Minibinder design against a YCII-related domain-containing protein from Actinomycetes

Target sequence: MTTYCVHYVYDDRAGLRDELRPRHRQYLRTLLDAGDLLASGPWVGAAEPTTRRDDGPETAPPAAAPGAEAPGALLVLRAADTAAVAALLDADPFWVEGLVAARTVRAWDPVLGPWG

Starting binder sequence: NRARPLTPEERERLRRLRANFFEKVREAQVKLDRYQRELAKDPGGGSPEVQEALRRFREAFAPYDEALVTYANPVELYR

In silico complex, binder last:
Amino acid sequence: MTTYCVHYVYDDRAGLRDELRPRHRQYLRTLLDAGDLLASGPWVGAAEPTTRRDDGPETAPPAAAPGAEAPGALLVLRAADTAAVAALLDADPFWVEGLVAARTVRAWDPVLGPWG
Amino acid sequence: NRARPLTPEERERLRRLRANFFEKVREAQVKLDRYQRELAKDPGGGSPEVQEALRRFREAFAPYDEALVTYANPVELYR
């Protein structure tokens, strides 16, 4: 079993996402109870980058443009491989309705924390 | 947590509910994929082919939703 971090990027149908969210959470609850899901939740703000680069005086750029980031979520799962991750997440009501514009999967080693 | 272990019959019923749920997922995905292919051919979405594909997807969504509700409500199996 490998741990995976999954990022959802949603499309712009926030209203339909709100309507479907109880079903989405019902399904994720089944994954949580089975031990397939470790954690999930939507981003609650925009990404806020902090960089150490020194680009010189007076040319320091402002923060990234607000509102450019699509809504999304983080999911943390355990599965045998990425095909197994896809099989579990293909059944998500958000995926079945086509609300997830992009889904990325990355193997993750939880070296520190309650899942190590 | 006060949940008791499932009986063999309860475990078998859950297995069948899960299998049925994933069958409905597959069926809905096939219809969504077809709708998306037809929409790509006619982005305005007004053609009879796009409208039929959308209708078939909507029809497949209802059994998937029902299967999800049934599969996700295990409280009945602990009684």
């Amino acid at each position: 079993m490998t741990t995976y971090c999954v990022h959802y990027v949603y499309d712009d149908r926030a209203g339909l996402r709100d309507e479907l969210r109880p079903r989405h959470r019902q399904y994720l609850r089944t994954l949580l109870d089975a031990g397939d899901l470790l954690a999930s939740g939507p981003w609650v703000g925009a990404a806020e980058p902090t960089t150490r680069r020194d680009d010189g005086p007076e040319t320091a750029p402002p923060a990234a443009a607000p509102g450019a980031e699509a809504p999304g979520a983080l999911l943390v799962l355990r599965a045998a491989d990425t095909a197994a991750v896809a099989a579990l997440l293909d059944a998500d009501p958000f995926w079945v309705e086509g609300l997830v514009a992009a889904r990325t999967v990355r193997a993750w080693d939880p070296v520190l924390g309650p899942w190590g | 947590n006060r949940a008791r272990p499932l009986t063999p019959e309860e475990r078998e019923r859950l297995r069948r509910l899960r299998a049925n749920f994933f069958e409905k997922v597959r069926e809905a995905q096939v219809k969504l994929d077809r709708y998306q292919r037809e929409l790509a051919k006619d982005p305005g979405g007004g053609s009879p082919e796009v409208q039929e594909a959308l209708r078939r997807f909507r029809e497949a969504f209802a059994p998937y939703d029902e299967a999800l509700v049934t599969y996700a409500n295990p409280v009945e199996l602990y009684r």

Nothing here was measured; all structures and effects on binding are computed predictions.

Mutant 1. Following Ala28Phe and Gln29Trp, the binder is predicted to bind far more weakly than the starting design, which remains the running best. Both positions lie on helix 1, where Ala28 grazes target Val96 and Gln29 grazes target Asp90, Trp95 and Val96. The mutant has no reliable bound pose. Two large rings may crowd this patch, though their effects cannot be separated.

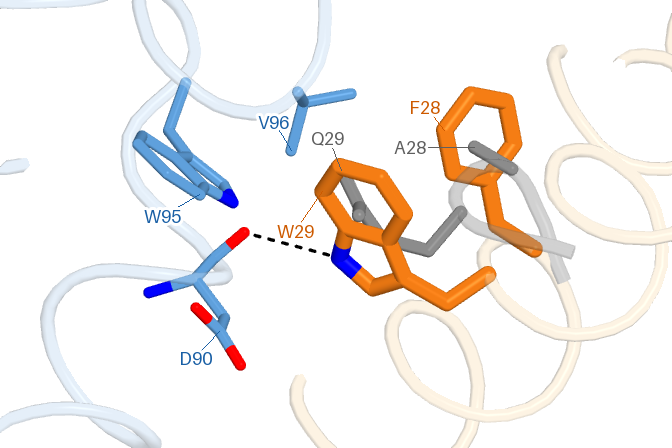
Ala28Phe and Gln29Trp beside target Asp90, Trp95 and Val96, with old side chains gray, new ones orange and target residues blue. Throughout, dashed lines are the polar contacts of just the one model drawn; only those that persist from model to model count as bonds in the text.

Mutant 2. Gln29Arg and Asp42Ser, when placed in the running best, shift predicted binding sharply for the worse. Asp42 sits in a binder loop with no lasting target contact, so suspicion falls on position 29. Arginine might seem a natural partner for target Asp90, but no dependable complex emerges to show such a pair. Its charge may suit neighboring target Trp95 and Val96 poorly.

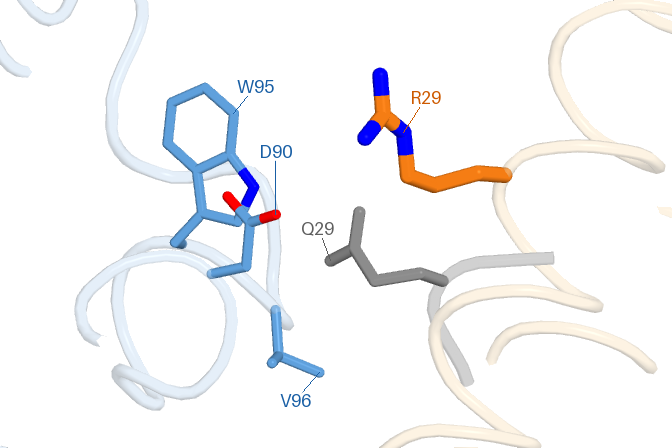
Gln29Arg, overlaid on the earlier pose, near target Asp90, Trp95 and Val96.

Mutant 3. With Val25Leu and Asp65Glu in place, the binder is predicted to fall far short of the running best. Val25 on helix 1 rests against target Ala91, while Asp65 on helix 2 forms a salt bridge with target Arg23. Each change keeps the chemistry and adds a carbon, yet the binder can no longer be placed with confidence. Length may matter at one or both sites.

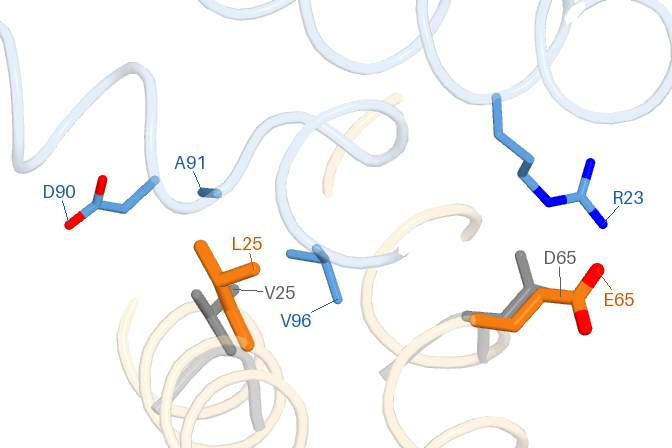
Val25Leu and Asp65Glu, overlaid on the earlier pose, with target Arg23, Asp90, Ala91 and Val96.

Mutant 4. Following Val25Arg and Tyr71His, predicted binding is much weaker. A long, charged side chain replaces the valine against target Ala91, and a smaller, more polar ring replaces the helix 2 tyrosine against target Thr30. The resulting pose is too uncertain to interpret. Crowding at position 25 would fit both this mutant and the previous one.

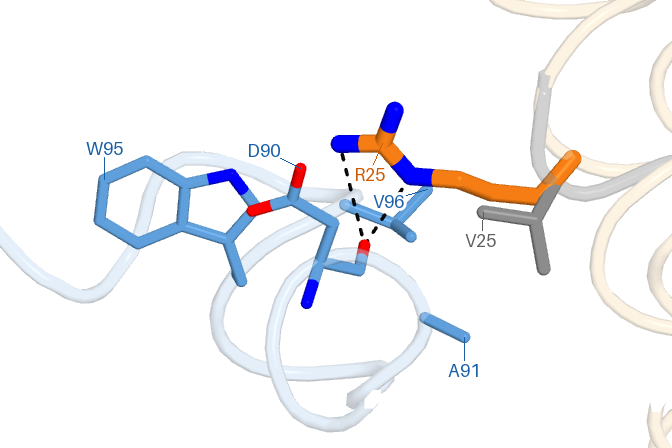
Val25Arg near target Asp90, Ala91, Trp95 and Val96.

Mutant 5. Leu32Lys, Tyr64Ala, Asp65Glu and Leu68Phe, when placed in the running best, greatly weaken modelled binding. Beforehand, Tyr64 hydrogen-bonds to the backbone of target Ala91 and covers target Pro93 and Val96, while Leu68 nestles among target Arg23, Tyr27 and Pro93. Alanine removes the ring at one site and phenylalanine adds bulk at the other. Leu32, which skims target Trp95 through Gly98, and the salt-bridging Asp65 change too, and no trustworthy pose remains to single out a cause.

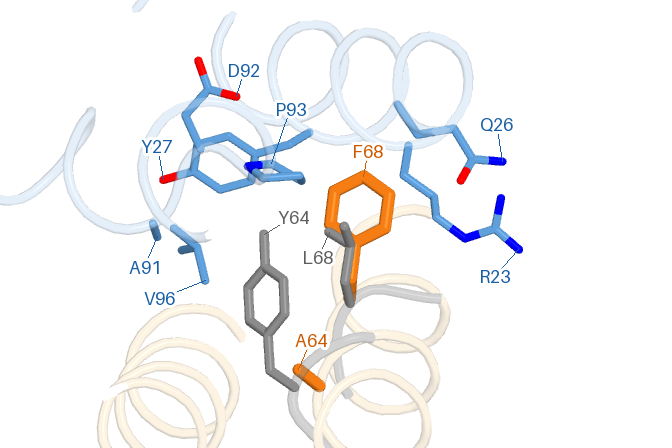
Leu68Phe and Tyr64Ala among target Arg23, Tyr27, Ala91, Pro93 and Val96.

Mutant 6. With Val25Ala and Leu32Asn in place, the binder is predicted to outperform the running best by a wide margin. Ala25 keeps the contact with target Ala91 using less bulk. Where Leu32 only brushes the surface, Asn32 hydrogen-bonds to the backbone of target Val96. Elsewhere, binder Phe22 gains contact with target Tyr27, and binder Arg58 forms a salt bridge with target Glu97. The smaller residue and the new polar anchor may together let the helices seat better. Both changes carry forward.

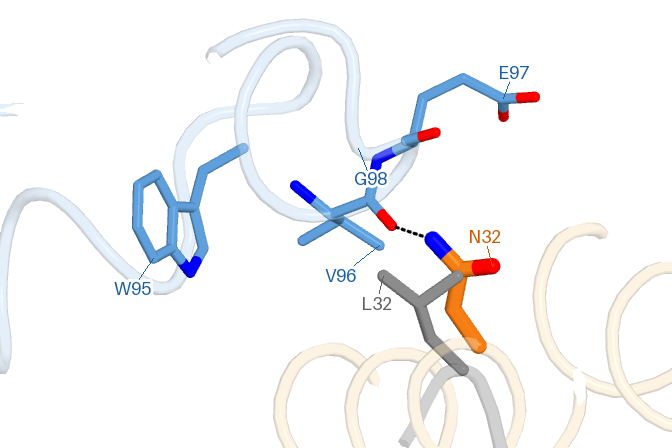
Leu32Asn beside target Trp95, Val96, Glu97 and Gly98.

Mutant 7. Following Gln29Leu and Asn73Asp, the binder is expected to bind more strongly. Gln29, in the running best, contacts target Asp90 and hydrogen-bonds to its backbone. Leucine gives up that bond but lies against both target Asp90 and Trp95, plausibly a good trade beside an aromatic ring. On helix 2, Asp73 just reaches target Gln26, where Asn73 has no stable contact. Binder Phe22 also picks up target Leu88. This mutant becomes the running best.

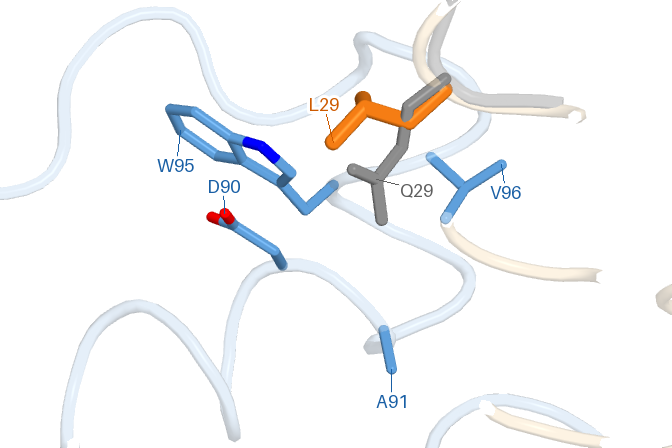
Gln29Leu with target Asp90, Ala91, Trp95 and Val96.

Mutant 8. Ala28Asn and Ala72Thr, when placed in the running best, cause a large unfavorable shift in predicted binding. Ala28 lightly touches target Val96, and Ala72 on helix 2 sits against target Gln26. Both replacements are larger and more polar, and no convincing bound arrangement results. One or both alanines may occupy a spot with little spare room.

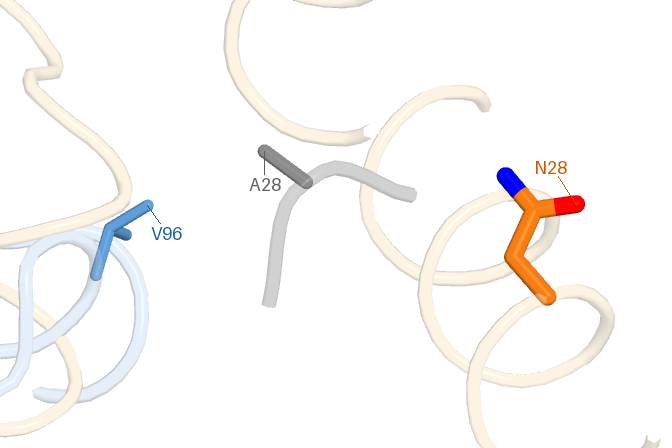
Ala28Asn, overlaid on the earlier pose, next to target Val96.

Mutant 9. With Phe22Leu, Leu54Glu, Phe57Tyr and Tyr64Phe in place, the binder roughly matches the running best in predicted binding. Phe22 contacts target Tyr27, Leu88 and Ala91, whereas Leu22 only grazes the last. Phe64 still covers target Pro93 and Val96 but lacks the hydroxyl that bonds to target Ala91. Binder positions 57 and 61 stop packing against target Val96, although Tyr57 adds hydrogen bonds to its backbone and to target Glu97. Position 54 makes no steady contact either way. Gains and losses may cancel, and the changes are not kept.

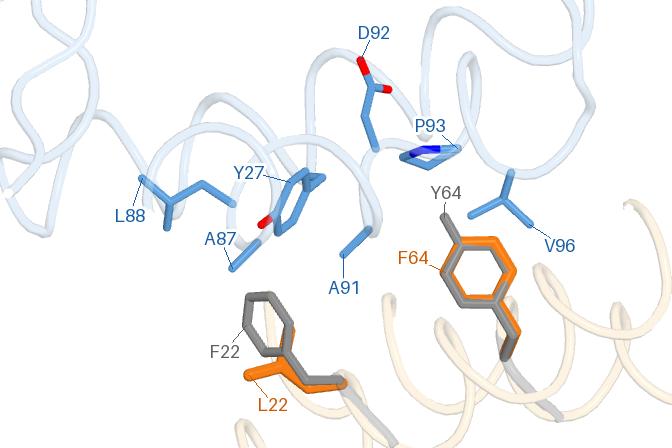
Tyr64Phe and Phe22Leu with target Tyr27, Leu88, Ala91, Pro93 and Val96.

Mutant 10. Following Ala25Ile, Asn32Ser, Phe57Arg and Val75His, computed binding is far weaker. All four are contact positions: Ala25 meets target Ala91, Asn32 bonds to the target backbone at Val96 and Glu97, Phe57 lies over those same two residues, and Val75 touches target Asp33. With no credible pose, the cause stays open. Added bulk at 25, shorter reach at 32 and loss of the ring at 57 are all plausible.

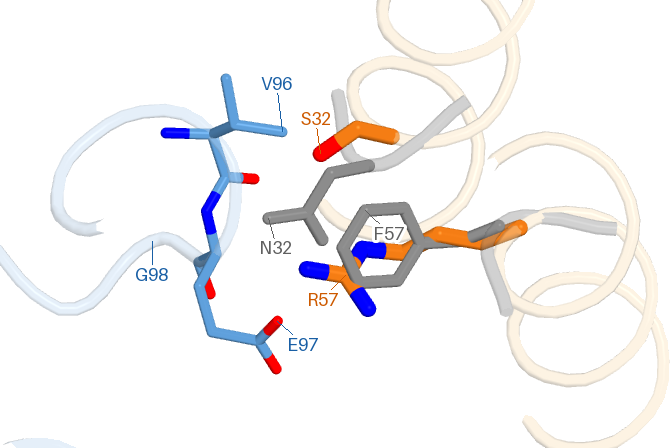
Asn32Ser and Phe57Arg, overlaid on the earlier pose, near target Val96, Glu97 and Gly98.

Mutant 11. Leu29Glu and Arg58Lys, when placed in the running best, shift predicted binding unfavorably. Glu29 only skims the target Asp90 and Trp95 surface that leucine covers, and its negative charge may be unwelcome beside the aspartate. On helix 2, Lys58 keeps the positive charge but loses the salt bridge to target Glu97, suggesting that this pairing depends on arginine's longer reach or broader charged group.

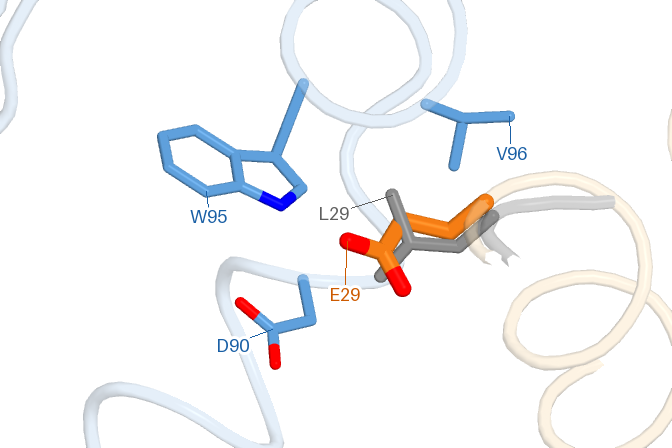
Leu29Glu beside target Asp90, Trp95 and Val96.

Mutant 12. With Arg18Trp and Phe57Asn in place, the binder is predicted to underperform the running best severely. Position 18 on helix 1 loses only a glancing contact with target Leu88, but position 57 loses its hold on target Val96 and Glu97. Binder Asn32 now rests against target Glu97 and gives up its bond to target Val96, and binder Phe61 also leaves that valine. The ring at 57 may therefore support the contacts around it.

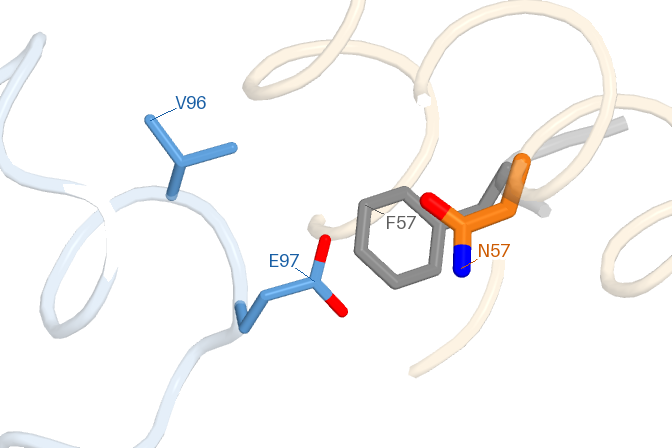
Phe57Asn with target Val96 and Glu97.

Mutant 13. Following Phe61Lys and Tyr64Trp, the binder is modelled to bind much more weakly. Phe61 on helix 2 leans on target Val96, whereas Lys61 merely brushes target Glu97. Trp64 contacts target Ala91 and Val96 but loses the backbone hydrogen bond and target Pro93. The pose moves, separating binder Leu29 from target Trp95 and breaking the bonds from binder Asn32 and Arg58 to target Glu97. The original aromatic pair appears to help position both helices.

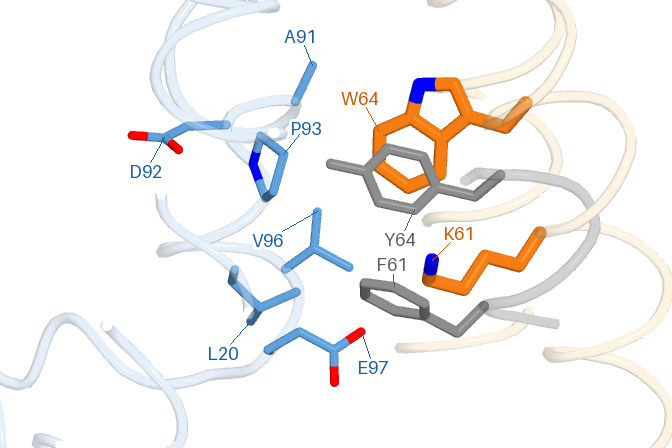
Tyr64Trp and Phe61Lys with target Leu20, Ala91, Pro93, Val96 and Glu97.

Mutant 14. Leu29Glu and Tyr64Gly, when placed in the running best, steeply reduce expected binding. Glutamate again replaces the leucine on target Asp90 and Trp95. Glycine removes the side chain that engages target Ala91, Pro93 and Val96, and may also loosen helix 2. As in mutant 5, which likewise lacks a ring at 64, no reliable complex is found.

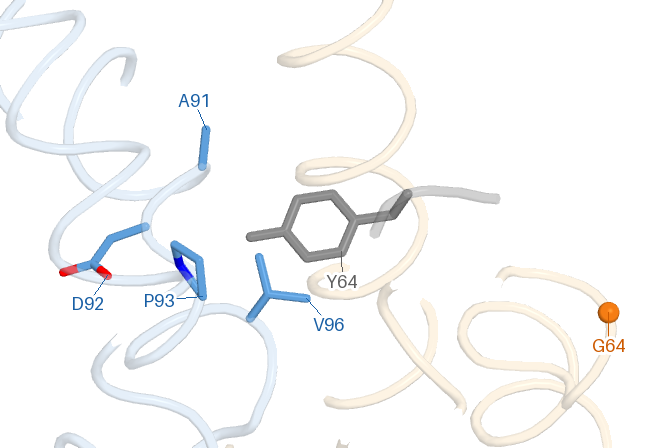
Tyr64Gly, overlaid on the earlier pose, near target Ala91, Asp92, Pro93 and Val96.

Mutant 15. With Pro8Ala, Gln36Arg, Leu54Glu and Pro74Thr in place, the binder is predicted to outperform the running best. None of the old residues holds a steady target contact, and of the new ones only Arg36 on helix 1 reaches the target, faintly, at Gly98. Binder Asp73 gains a hydrogen bond to target Gln26. Replacing the adjacent Pro74 may let helix 2 adjust, but direct contacts explain little of the gain. All four changes carry forward.

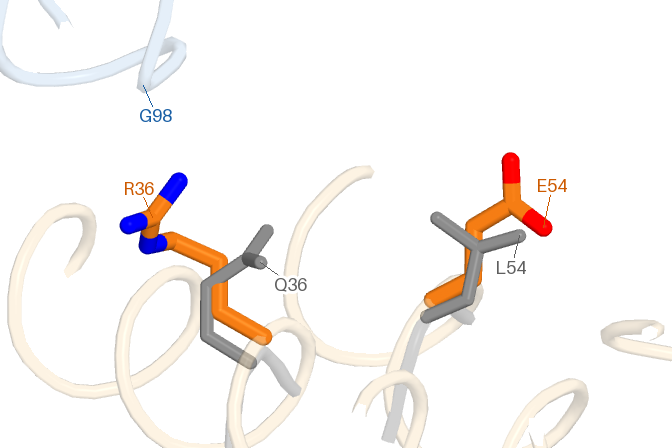
Gln36Arg and Leu54Glu with target Gly98.

Mutant 16. Following Phe22Val and Ala28Leu, predicted binding is weaker. Val22 loses the ring's contacts with target Tyr27, Leu88 and Ala91. Leu28 presses on target Val96, which alanine only grazes, and binder Leu29 joins it, while binder Phe57 and Phe61 lose that valine. Phe61 meets target Leu20 instead, and binder Arg58 comes near the like-charged target Arg13. Mutant 9 tolerates similar packing losses, so they may not explain the decline by themselves.

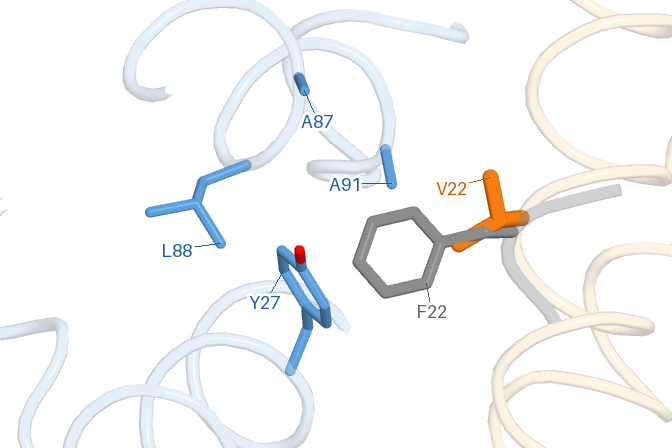
Phe22Val near target Tyr27, Ala87, Leu88 and Ala91.

Mutant 17. Leu29Phe, Asn32Arg, Phe57Leu and Tyr64Phe, when placed in the running best, make computed binding far poorer. Phe29 keeps target Trp95 but loses target Asp90. Arg32 moves its backbone hydrogen bond from target Val96 to Trp95 and lies along target Val96 and Gly98. Leu57 loses target Val96 and Glu97, Phe64 loses the bond to target Ala91, and binder Phe61 gains target Leu20. Phe64 is tolerated alongside Tyr57 in mutant 9, which points toward the other changes or their combination.

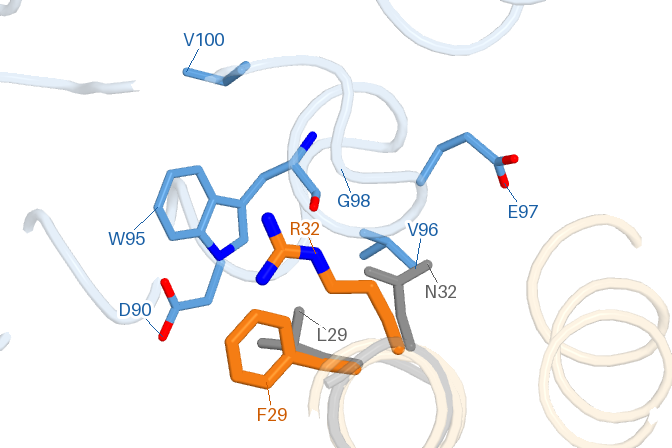
Asn32Arg and Leu29Phe with target Asp90, Trp95, Val96, Glu97 and Gly98.

The overall best is mutant 15, which has a confidently modelled interface and is predicted to bind far better than the start. It carries Pro8Ala, Val25Ala, Gln29Leu, Leu32Asn, Gln36Arg, Leu54Glu, Asn73Asp and Pro74Thr.

Final binder sequence: NRARPLTAEERERLRRLRANFFEKAREALVKNDRYRRELAKDPGGGSPEVQEAERRFREAFAPYDEALVTYADTVELYR

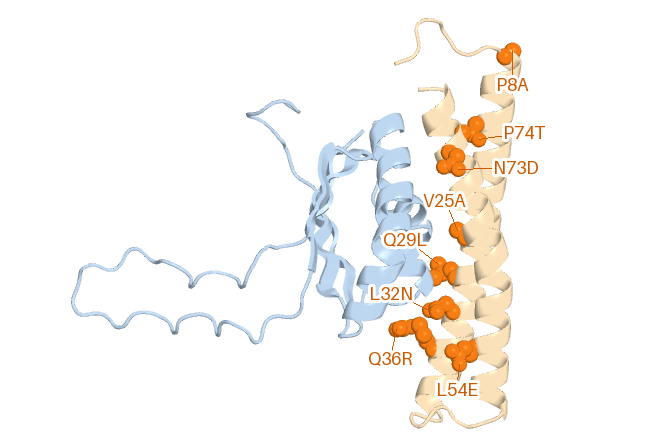
The whole final complex, with the target pale blue, the binder pale orange and side chains that differ from the start as orange spheres.

The predictions favor a binder that fits closely around the target stretch from Asp90 to Glu97, although every mutant combines changes and single-position preferences remain inferences. On helix 1, they favor a small Ala25 against target Ala91, a medium-sized hydrophobic Leu29 on target Asp90 and Trp95, and an Asn32 amide bonded to the backbone of target Val96. Binder Phe21 and Phe22 cover target Tyr27 and Ala91.

On helix 2, they favor aromatic rings at 57, 61 and 64 around target Pro93, Val96 and Glu97, with Arg58 pairing with that glutamate. Tyrosine at 57 and phenylalanine at 64 appear tolerable together. Binder Asp65 and the aliphatic Leu68 and Val69 hold target Arg23. Farther along, binder Ala72 and Asp73 meet target Gln26, Tyr71 meets target Thr30, and Val75 and the terminal Arg79 meet target Asp33.

The predictions disfavor designs with more bulk at binder positions 25 or 28, charged or large aromatic residues at 29, loss of the rings at 57, 61 or 64, or tryptophan at 64. Even the conservative changes Arg58Lys and Asp65Glu appear only in mutants with weaker predicted binding.